The target was the TATA-box-binding protein from Saprolegniaceae.

Target sequence: MTKTTEAMAARPMTIANVVGSFTLGVKIDLKTLVLQARNVAFNPRRFSGASMRMRDPKATGVFFASGKVLVVGAESEELLTVAANRFVSIVQKIGYPDAALHYLLVHNITGSGALGFRIRLEGLHNEHYRFCTYEPELFHGLYYRMVEPKVCFIIFITGTVTACGATSWDDVLEGFEKLRPTLQKYELRSL

Starting minibinder: MSRFELAKMNFQEAVDFFIEYAREQGPSLADILSLVQQNFKERGFSDDEITEALAEVYESLEQ

In silico complex, binder last:
Amino acid sequence: MTKTTEAMAARPMTIANVVGSFTLGVKIDLKTLVLQARNVAFNPRRFSGASMRMRDPKATGVFFASGKVLVVGAESEELLTVAANRFVSIVQKIGYPDAALHYLLVHNITGSGALGFRIRLEGLHNEHYRFCTYEPELFHGLYYRMVEPKVCFIIFITGTVTACGATSWDDVLEGFEKLRPTLQKYELRSL
Amino acid sequence: MSRFELAKMNFQEAVDFFIEYAREQGPSLADILSLVQQNFKERGFSDDEITEALAEVYESLEQ
């Protein structure tokens, strides 16, 4: 058997991304946004949204004509809120004084890490089926729903682990350390 | 097309796949956006392309 997949090097869990959304409460003209604001990209032939990059705080806002805004790349929930308010301020200044921050919602705090070894995902699934969803015909990752702390982990054969669905970063760290010895039992060794 | 061929899909095909999957299988919006981000990152798409994919999935599911 030719070895074609290697384990990713071990890495601690780090915050990868905070994704949220809000609505401005008004419809906006995306062409106006492109012409009046800096760091906006809009190609309606490819995609209906316009993206605005913000450097401080780091975040990208994707604006839709409906007034919905998706915010990606924030480094914390607090920084997501700061970014959202600045996006609203920018939109107010370019001709939408009635724009406001409505229905700010944190969709996901994601973490990323790696265990440093490959994982027998089918073995893990078979013995922990209560916590796992694994449909490799649909997606290569195993979805592990930890109950305490409440965190969802997506585990790949390479040992890469993505955390999502967490309400605090401490829960991600605690959950990952609880998960590690379980996954060690299912290490996939070549030959 | 088998589901294992997701890694061979171009950008738009992969986006459409995740939209269809979310509609049929019922993972939460948060979960599907995390899956999209992870899949596209592993395939080496740029941050801008990942943002576009997330946004397209988000808009389609927030109908």

Every structure and every change in binding described here came from a computer model, and none was measured.

We began with Q37E and N39Q, both in the binder's third helix. Gln37 had been hydrogen-bonded to the target's Asn17, while Asn39 only grazed its Phe139. The binder with both mutations was predicted to outbind the starting design, and it became the incumbent. Glu37 kept the bond to Asn17 and added one to the target's Thr110, Gln39 reached the target's Tyr143, and the binder's Asp31 gained a salt bridge to Lys150. The richer polar network probably helped, though we could not divide the credit between the mutations.

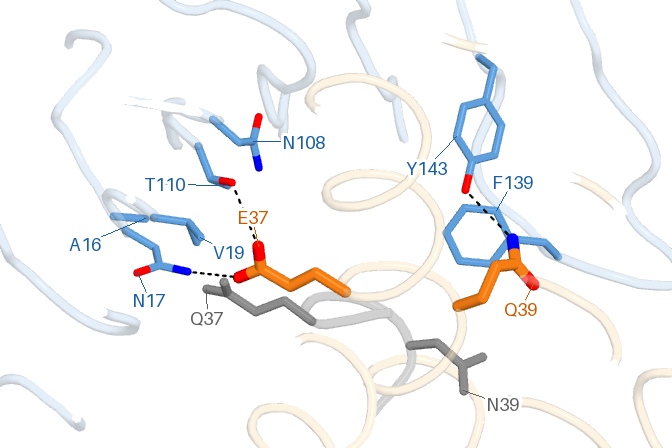
Q37E and N39Q near the target's Asn17, Thr110, Phe139 and Tyr143, with old side chains in gray, new ones in orange and target residues in blue. Throughout, dashed lines are the polar contacts of just the one model drawn; the text counts only contacts that most of the models share.

Next came A30L and E59W. Ala30, in the third helix, lay against the target's Gly165, and Glu59, in the fourth, rested on Phe64 and hydrogen-bonded to Ser48. Carrying this pair, the modelled complex appeared less stable than the incumbent. Leu30 reached additional target residues, His107 and Thr167, but Trp59 kept only the Phe64 contact, and the binder's Tyr58 lost a hydrogen bond to Ser21. Trading polar bonds for bulk may have been the cost, and either mutation could have been responsible.

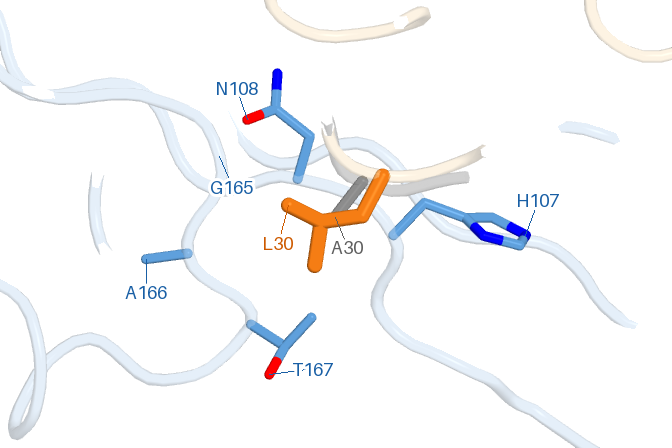
A30L beside the target's His107, Gly165 and Thr167.

Round three tried Y58F. This fourth-helix tyrosine sat among the target's Ser21, Phe64, Leu70 and His107, its hydroxyl bonded to Ser21. Notably, the mutation was expected to leave the strength of the complex about the same. Phenylalanine kept all those neighbors without the hydrogen bond, suggesting that the hydroxyl added little. The incumbent kept its tyrosine.

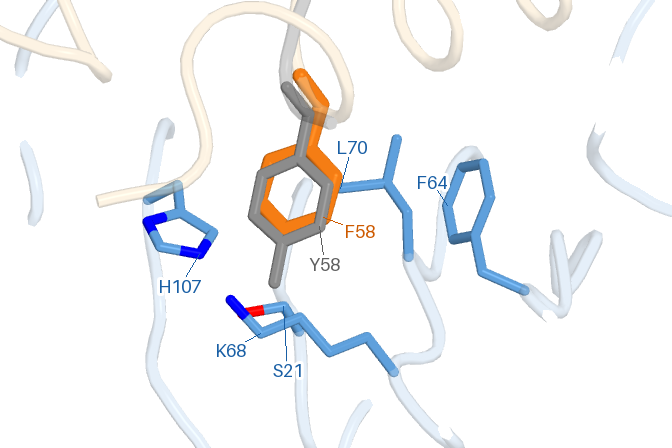
Y58F among the target's Ser21, Phe64, Leu70 and His107.

We then paired L6I with A55E. Leu6, in the first helix, had no lasting contact with the target, whereas Ala55, in the fourth, nestled against its Phe47 and Val62. What these mutations produced was far weaker predicted binding, and the model could not place the binder with confidence. A larger, charged side chain pressed against hydrophobic residues was the likelier culprit, although the pairing left that unproven.

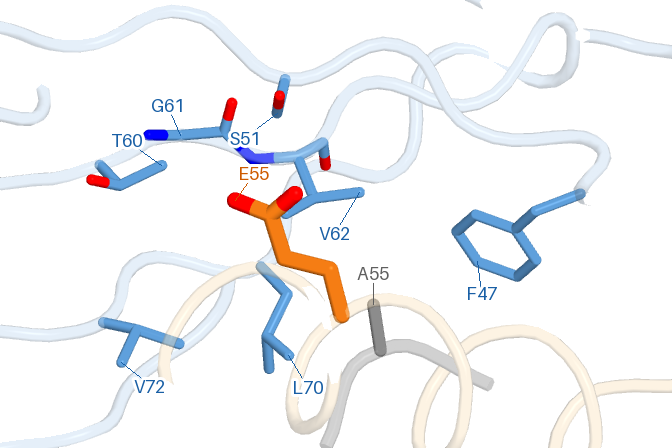
A55E laid onto the incumbent's pose, near the target's Phe47 and Val62.

Round five was L54F, at a fourth-helix leucine that leaned on the target's Val72. The binder with this mutation was predicted to underperform the incumbent by a wide margin. Phe54 still touched Val72, but the binder shifted, so that its Asp31 lost the salt bridge to Lys150 and its Glu37 let go of Asn17 and Thr110. The rigid ring apparently did not fit the leucine's space, and the cost spread to the neighboring helix.

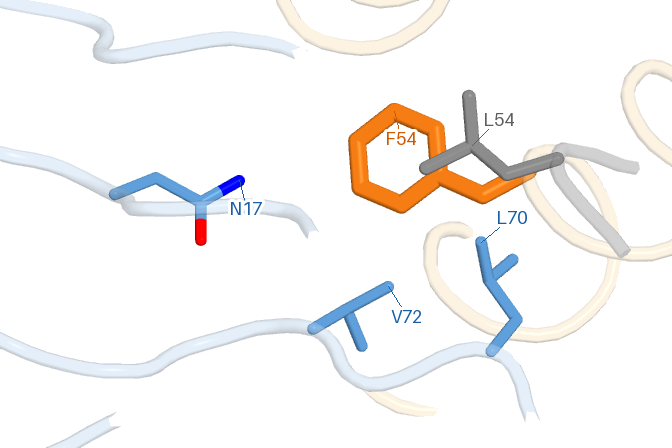
L54F with the target's Asn17, Leu70 and Val72.

L6F revisited the first-helix leucine that made no sustained contact with the target. Carrying it, the predicted complex appeared about as stable as the incumbent. The phenylalanine found no steady partner either, and we did not keep it. Such tolerance at position 6 cast further suspicion on A55E in round four.

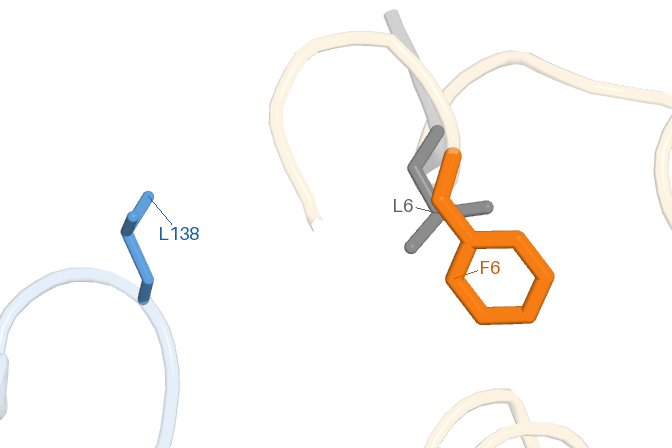
L6F with the target's Leu138.

Round seven combined E37R and L54H. Glu37 had been bonded to the target's Asn17 and Thr110, and Leu54 had rested on Val72. Here the mutations were expected to weaken the complex severely, and no reliable binding arrangement emerged. Arginine reversed the charge of a hydrogen-bond acceptor, while histidine brought a polar ring to a hydrophobic contact. Either could have done the damage.

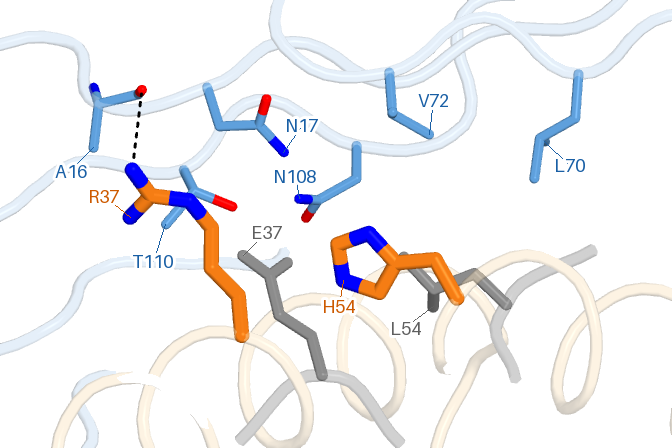
E37R and L54H near the target's Asn17, Val72 and Thr110.

We turned to A30S, at the alanine lying against the target's Gly165. What it produced was tighter predicted binding, and this design became the incumbent. Ser30 hydrogen-bonded to the target's His107, while the binder's Ser34 gained a bond to Asn108 and its Glu42 one to Tyr143. Some contacts went, including the bond from Glu37 to Thr110. A small hydroxyl seemed to suit this polar patch, perhaps reseating the third helix.

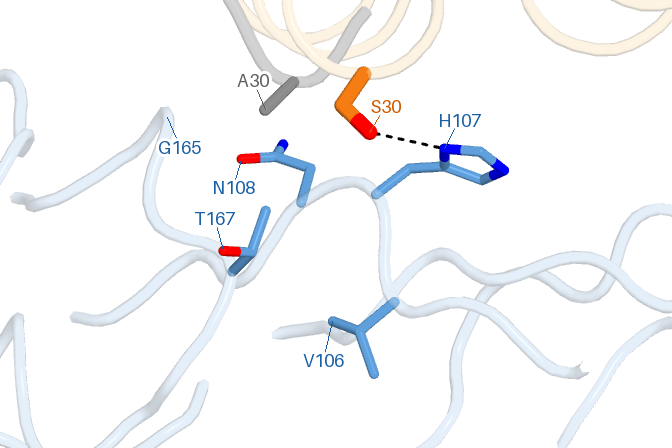
A30S beside the target's His107, Asn108 and Gly165.

Round nine tested A55L, at the alanine tucked against the target's Phe47 and Val62. The binder with leucine there was predicted to fall far short of the incumbent, with no trustworthy placement on the target. Since leucine is hydrophobic and favors helices, size was the probable problem. Alanine seemed to let the helix lie close, and crowding could also have explained the glutamate result.

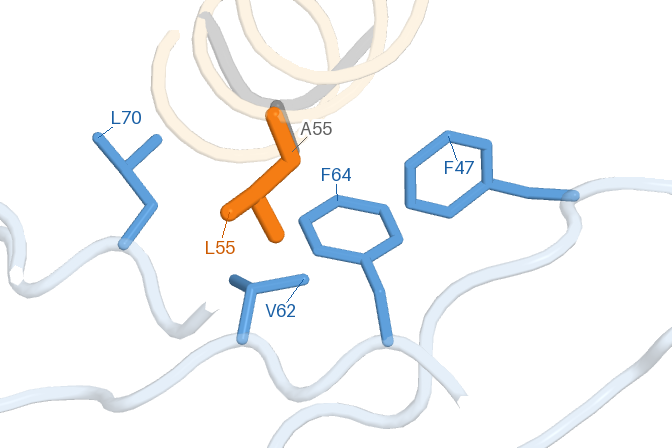
A55L laid onto the incumbent's pose, among the target's Phe47, Val62, Phe64 and Leu70.

Then came E42H in the third helix, where Glu42 touched the target's Phe139 and hydrogen-bonded to Tyr143. Carrying histidine, the computed complex appeared roughly as stable as the incumbent. His42 retained the Phe139 contact without the hydrogen bond, so that bond looked dispensable. The glutamate stayed.

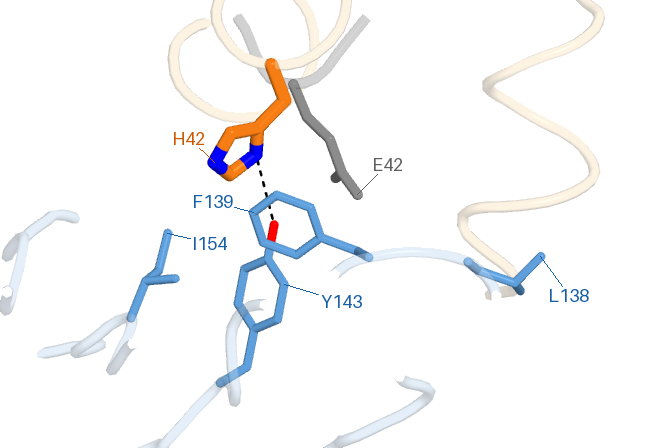
E42H near the target's Phe139 and Tyr143.

Round eleven tried R3W in the first helix. Arg3 formed a salt bridge with the target's Glu135 and lay against Tyr143. This mutation was expected to leave the complex essentially unchanged in strength. Trp3 gave up both contacts and settled on the target's Leu138, either a fair exchange or a sign that the position mattered little. We kept the arginine.

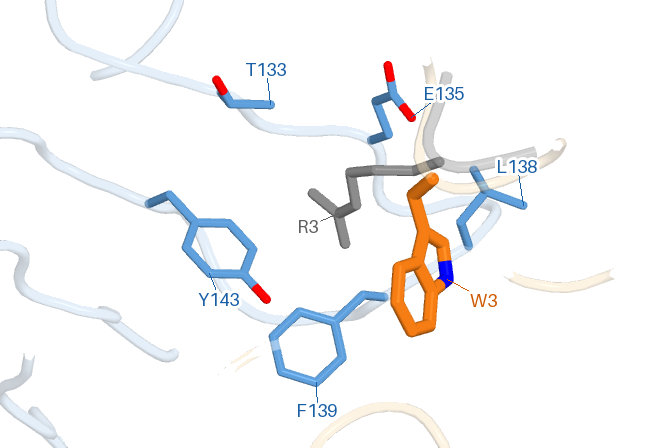
R3W with the target's Glu135, Leu138 and Tyr143.

Next was E56R, at a fourth-helix glutamate resting on the target's Phe47. What this charge reversal produced was stronger predicted binding, giving us a new incumbent. Arg56 kept the Phe47 contact and donated a hydrogen bond to the backbone of the target's Arg46. That brought like charges close together, but the backbone bond, which a glutamate carboxylate could not donate, apparently outweighed the repulsion.

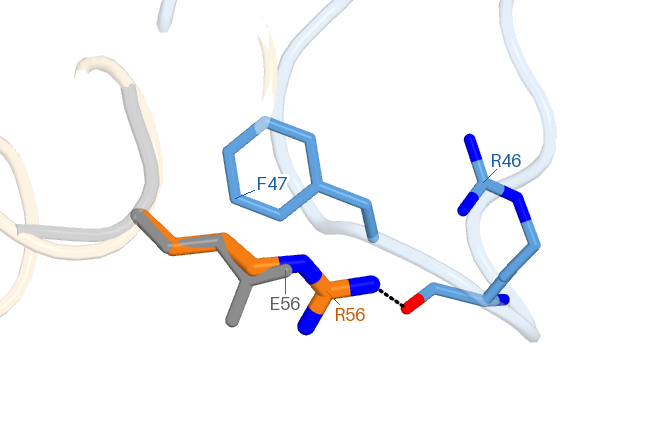
E56R beside the target's Arg46 and Phe47.

Round thirteen joined F4E with E42F. Phe4, in the first helix, touched the target's Leu138, and Glu42 lay against Phe139 and Tyr143, hydrogen-bonding to the latter. The binder with both mutations was predicted to roughly match the incumbent. Glu4 had no steady contact, while Phe42 met the target's Phe139, Ile154 and Phe156. Elsewhere, the binder's Glu37 regained Thr110, but its Tyr58 and Glu62 no longer leaned on Lys68. Gains and losses may have cancelled, and neither mutation was retained.

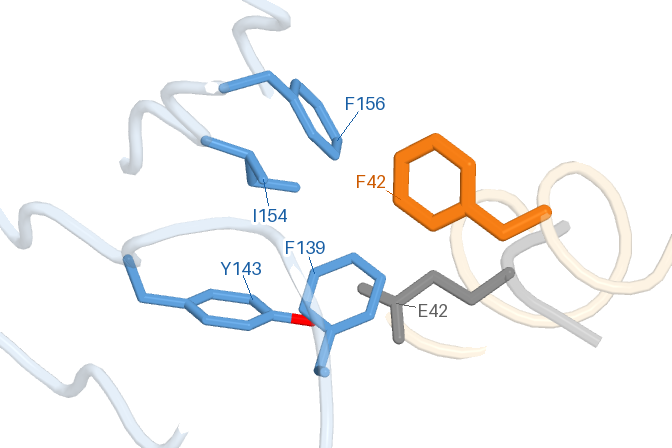
E42F among the target's Phe139, Tyr143, Ile154 and Phe156.

We then combined R3F and Y58F. In this incumbent, Arg3 lay against the target's Phe139 and Tyr143, and Tyr58 against Ser21, Phe64, Lys68 and Leu70. Carrying the pair, the modelled complex appeared about as stable as before, so the incumbent stood. Phe3 found no lasting partner, and Phe58 kept all its neighbors except Lys68. Again, position 3 and the tyrosine's hydroxyl both seemed to contribute little.

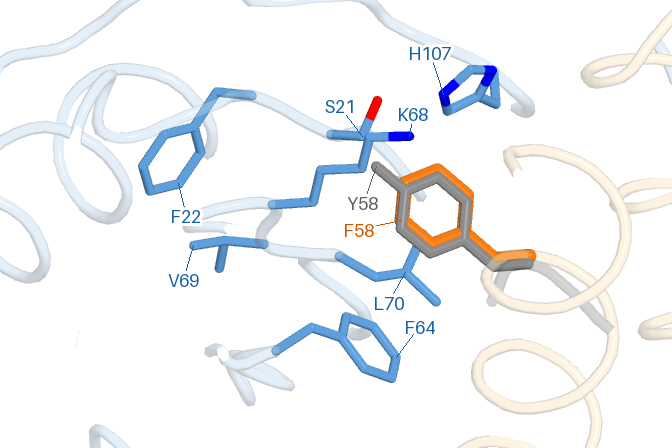
Y58F among the target's Ser21, Phe64, Lys68 and Leu70.

Round fifteen took E42F alone, removing the glutamate that touched the target's Phe139 and bonded to Tyr143. It was expected to make no real difference to the strength of the complex, and was not adopted. This time Phe42 touched only Phe139, while the binder's Ser34 gained a bond to the backbone of Gly165. Glutamate, histidine and phenylalanine had all reached Phe139, which may be why they fared alike.

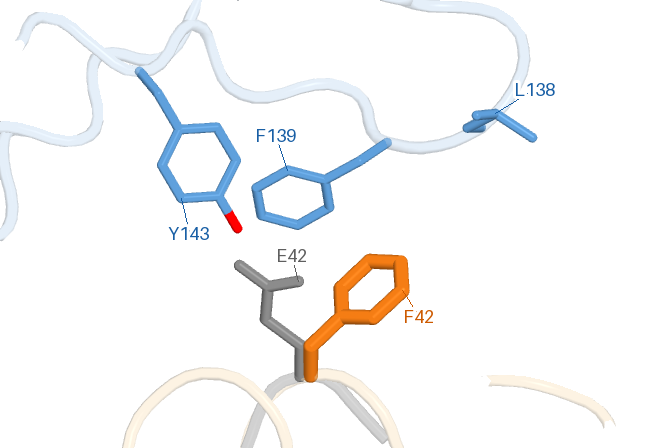
E42F near the target's Leu138, Phe139 and Tyr143.

Q39R altered a third-helix glutamine that by now only brushed the target's Tyr143. What it produced was essentially unaltered predicted binding. Arg39 hydrogen-bonded to Tyr143 but came near the target's positively charged Arg145, and the binder's Gln38 lost touch with Cys164. Those costs plausibly offset the new bond, and the glutamine remained.

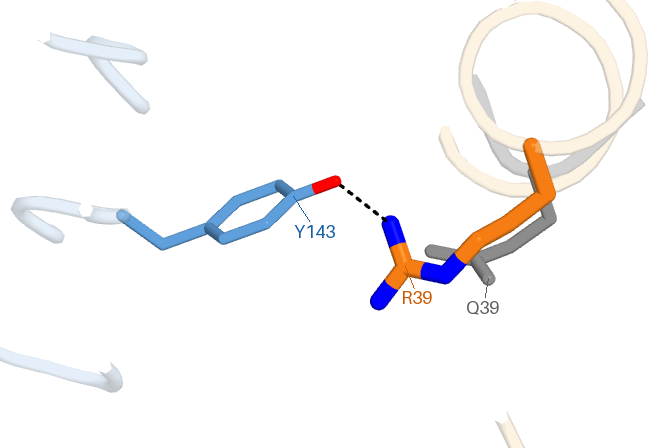
Q39R beside the target's Tyr143.

Round seventeen paired L29F with A55F. Leu29, in the third helix, rested on the target's His107, and Ala55 still sat against Phe47 and Val62. The binder with these mutations was predicted to underperform the incumbent badly, and the model found no convincing way to seat it. Crowding at position 55 would fit the earlier results, though L29F could have contributed.

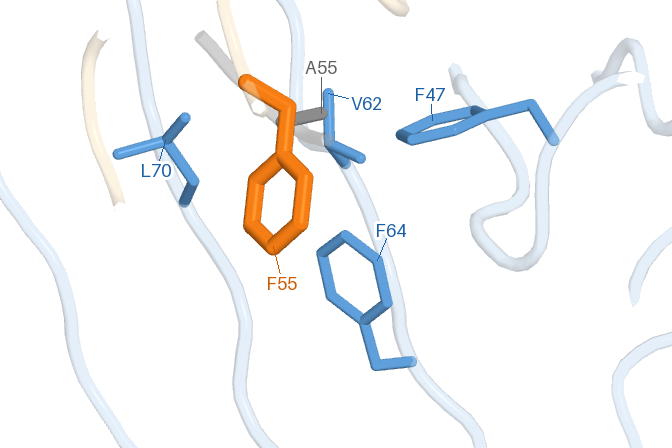
A55F among the target's Phe47, Val62, Phe64 and Leu70.

The best design overall was therefore the incumbent from round twelve, carrying A30S, Q37E, N39Q and E56R. It was predicted to bind far better than the starting design, with a confidently modelled interface.

Final sequence: MSRFELAKMNFQEAVDFFIEYAREQGPSLSDILSLVEQQFKERGFSDDEITEALARVYESLEQ

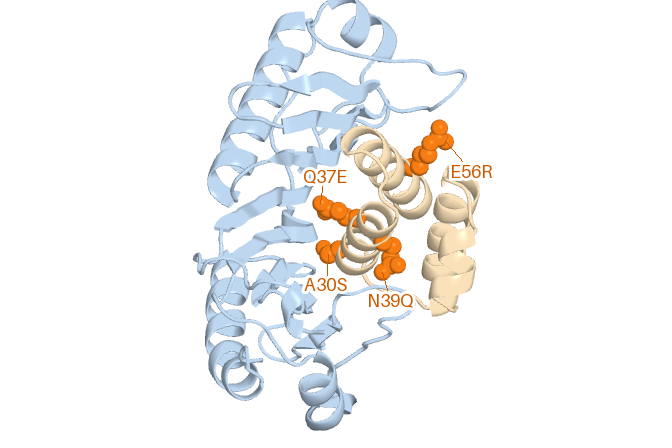
The whole final complex, with the target in pale blue, the binder in pale orange and side chains that differ from the start as orange spheres.

So what did this target want? The predictions favored a close hydrophobic fit along the binder's fourth helix: a small alanine at 55 against the target's Phe47 and Val62, leucine at 54 on Val72, and tyrosine or phenylalanine at 58 against Phe64 and Leu70. Around that core, arginine at 56 was favored, reaching the backbone of the target's Arg46. The binder's Asp48, Glu52 and Glu62 paired with the target's Arg53, Arg46 and Lys68, though they were never varied.

Along the third helix, the predictions favored hydrogen bonding: serine at 30 for the target's His107 and, introduced together with glutamine at 39, glutamate at 37 for Asn17 and Asn108. The binder's Ser34 and Asp31 completed that network. Positions 3, 4, 6 and 42 tolerated the changes tried, as did arginine at 39. Above all, the predictions argued against anything larger than alanine at 55 or a ring at 54, since every variant with such a change was expected to bind far more weakly.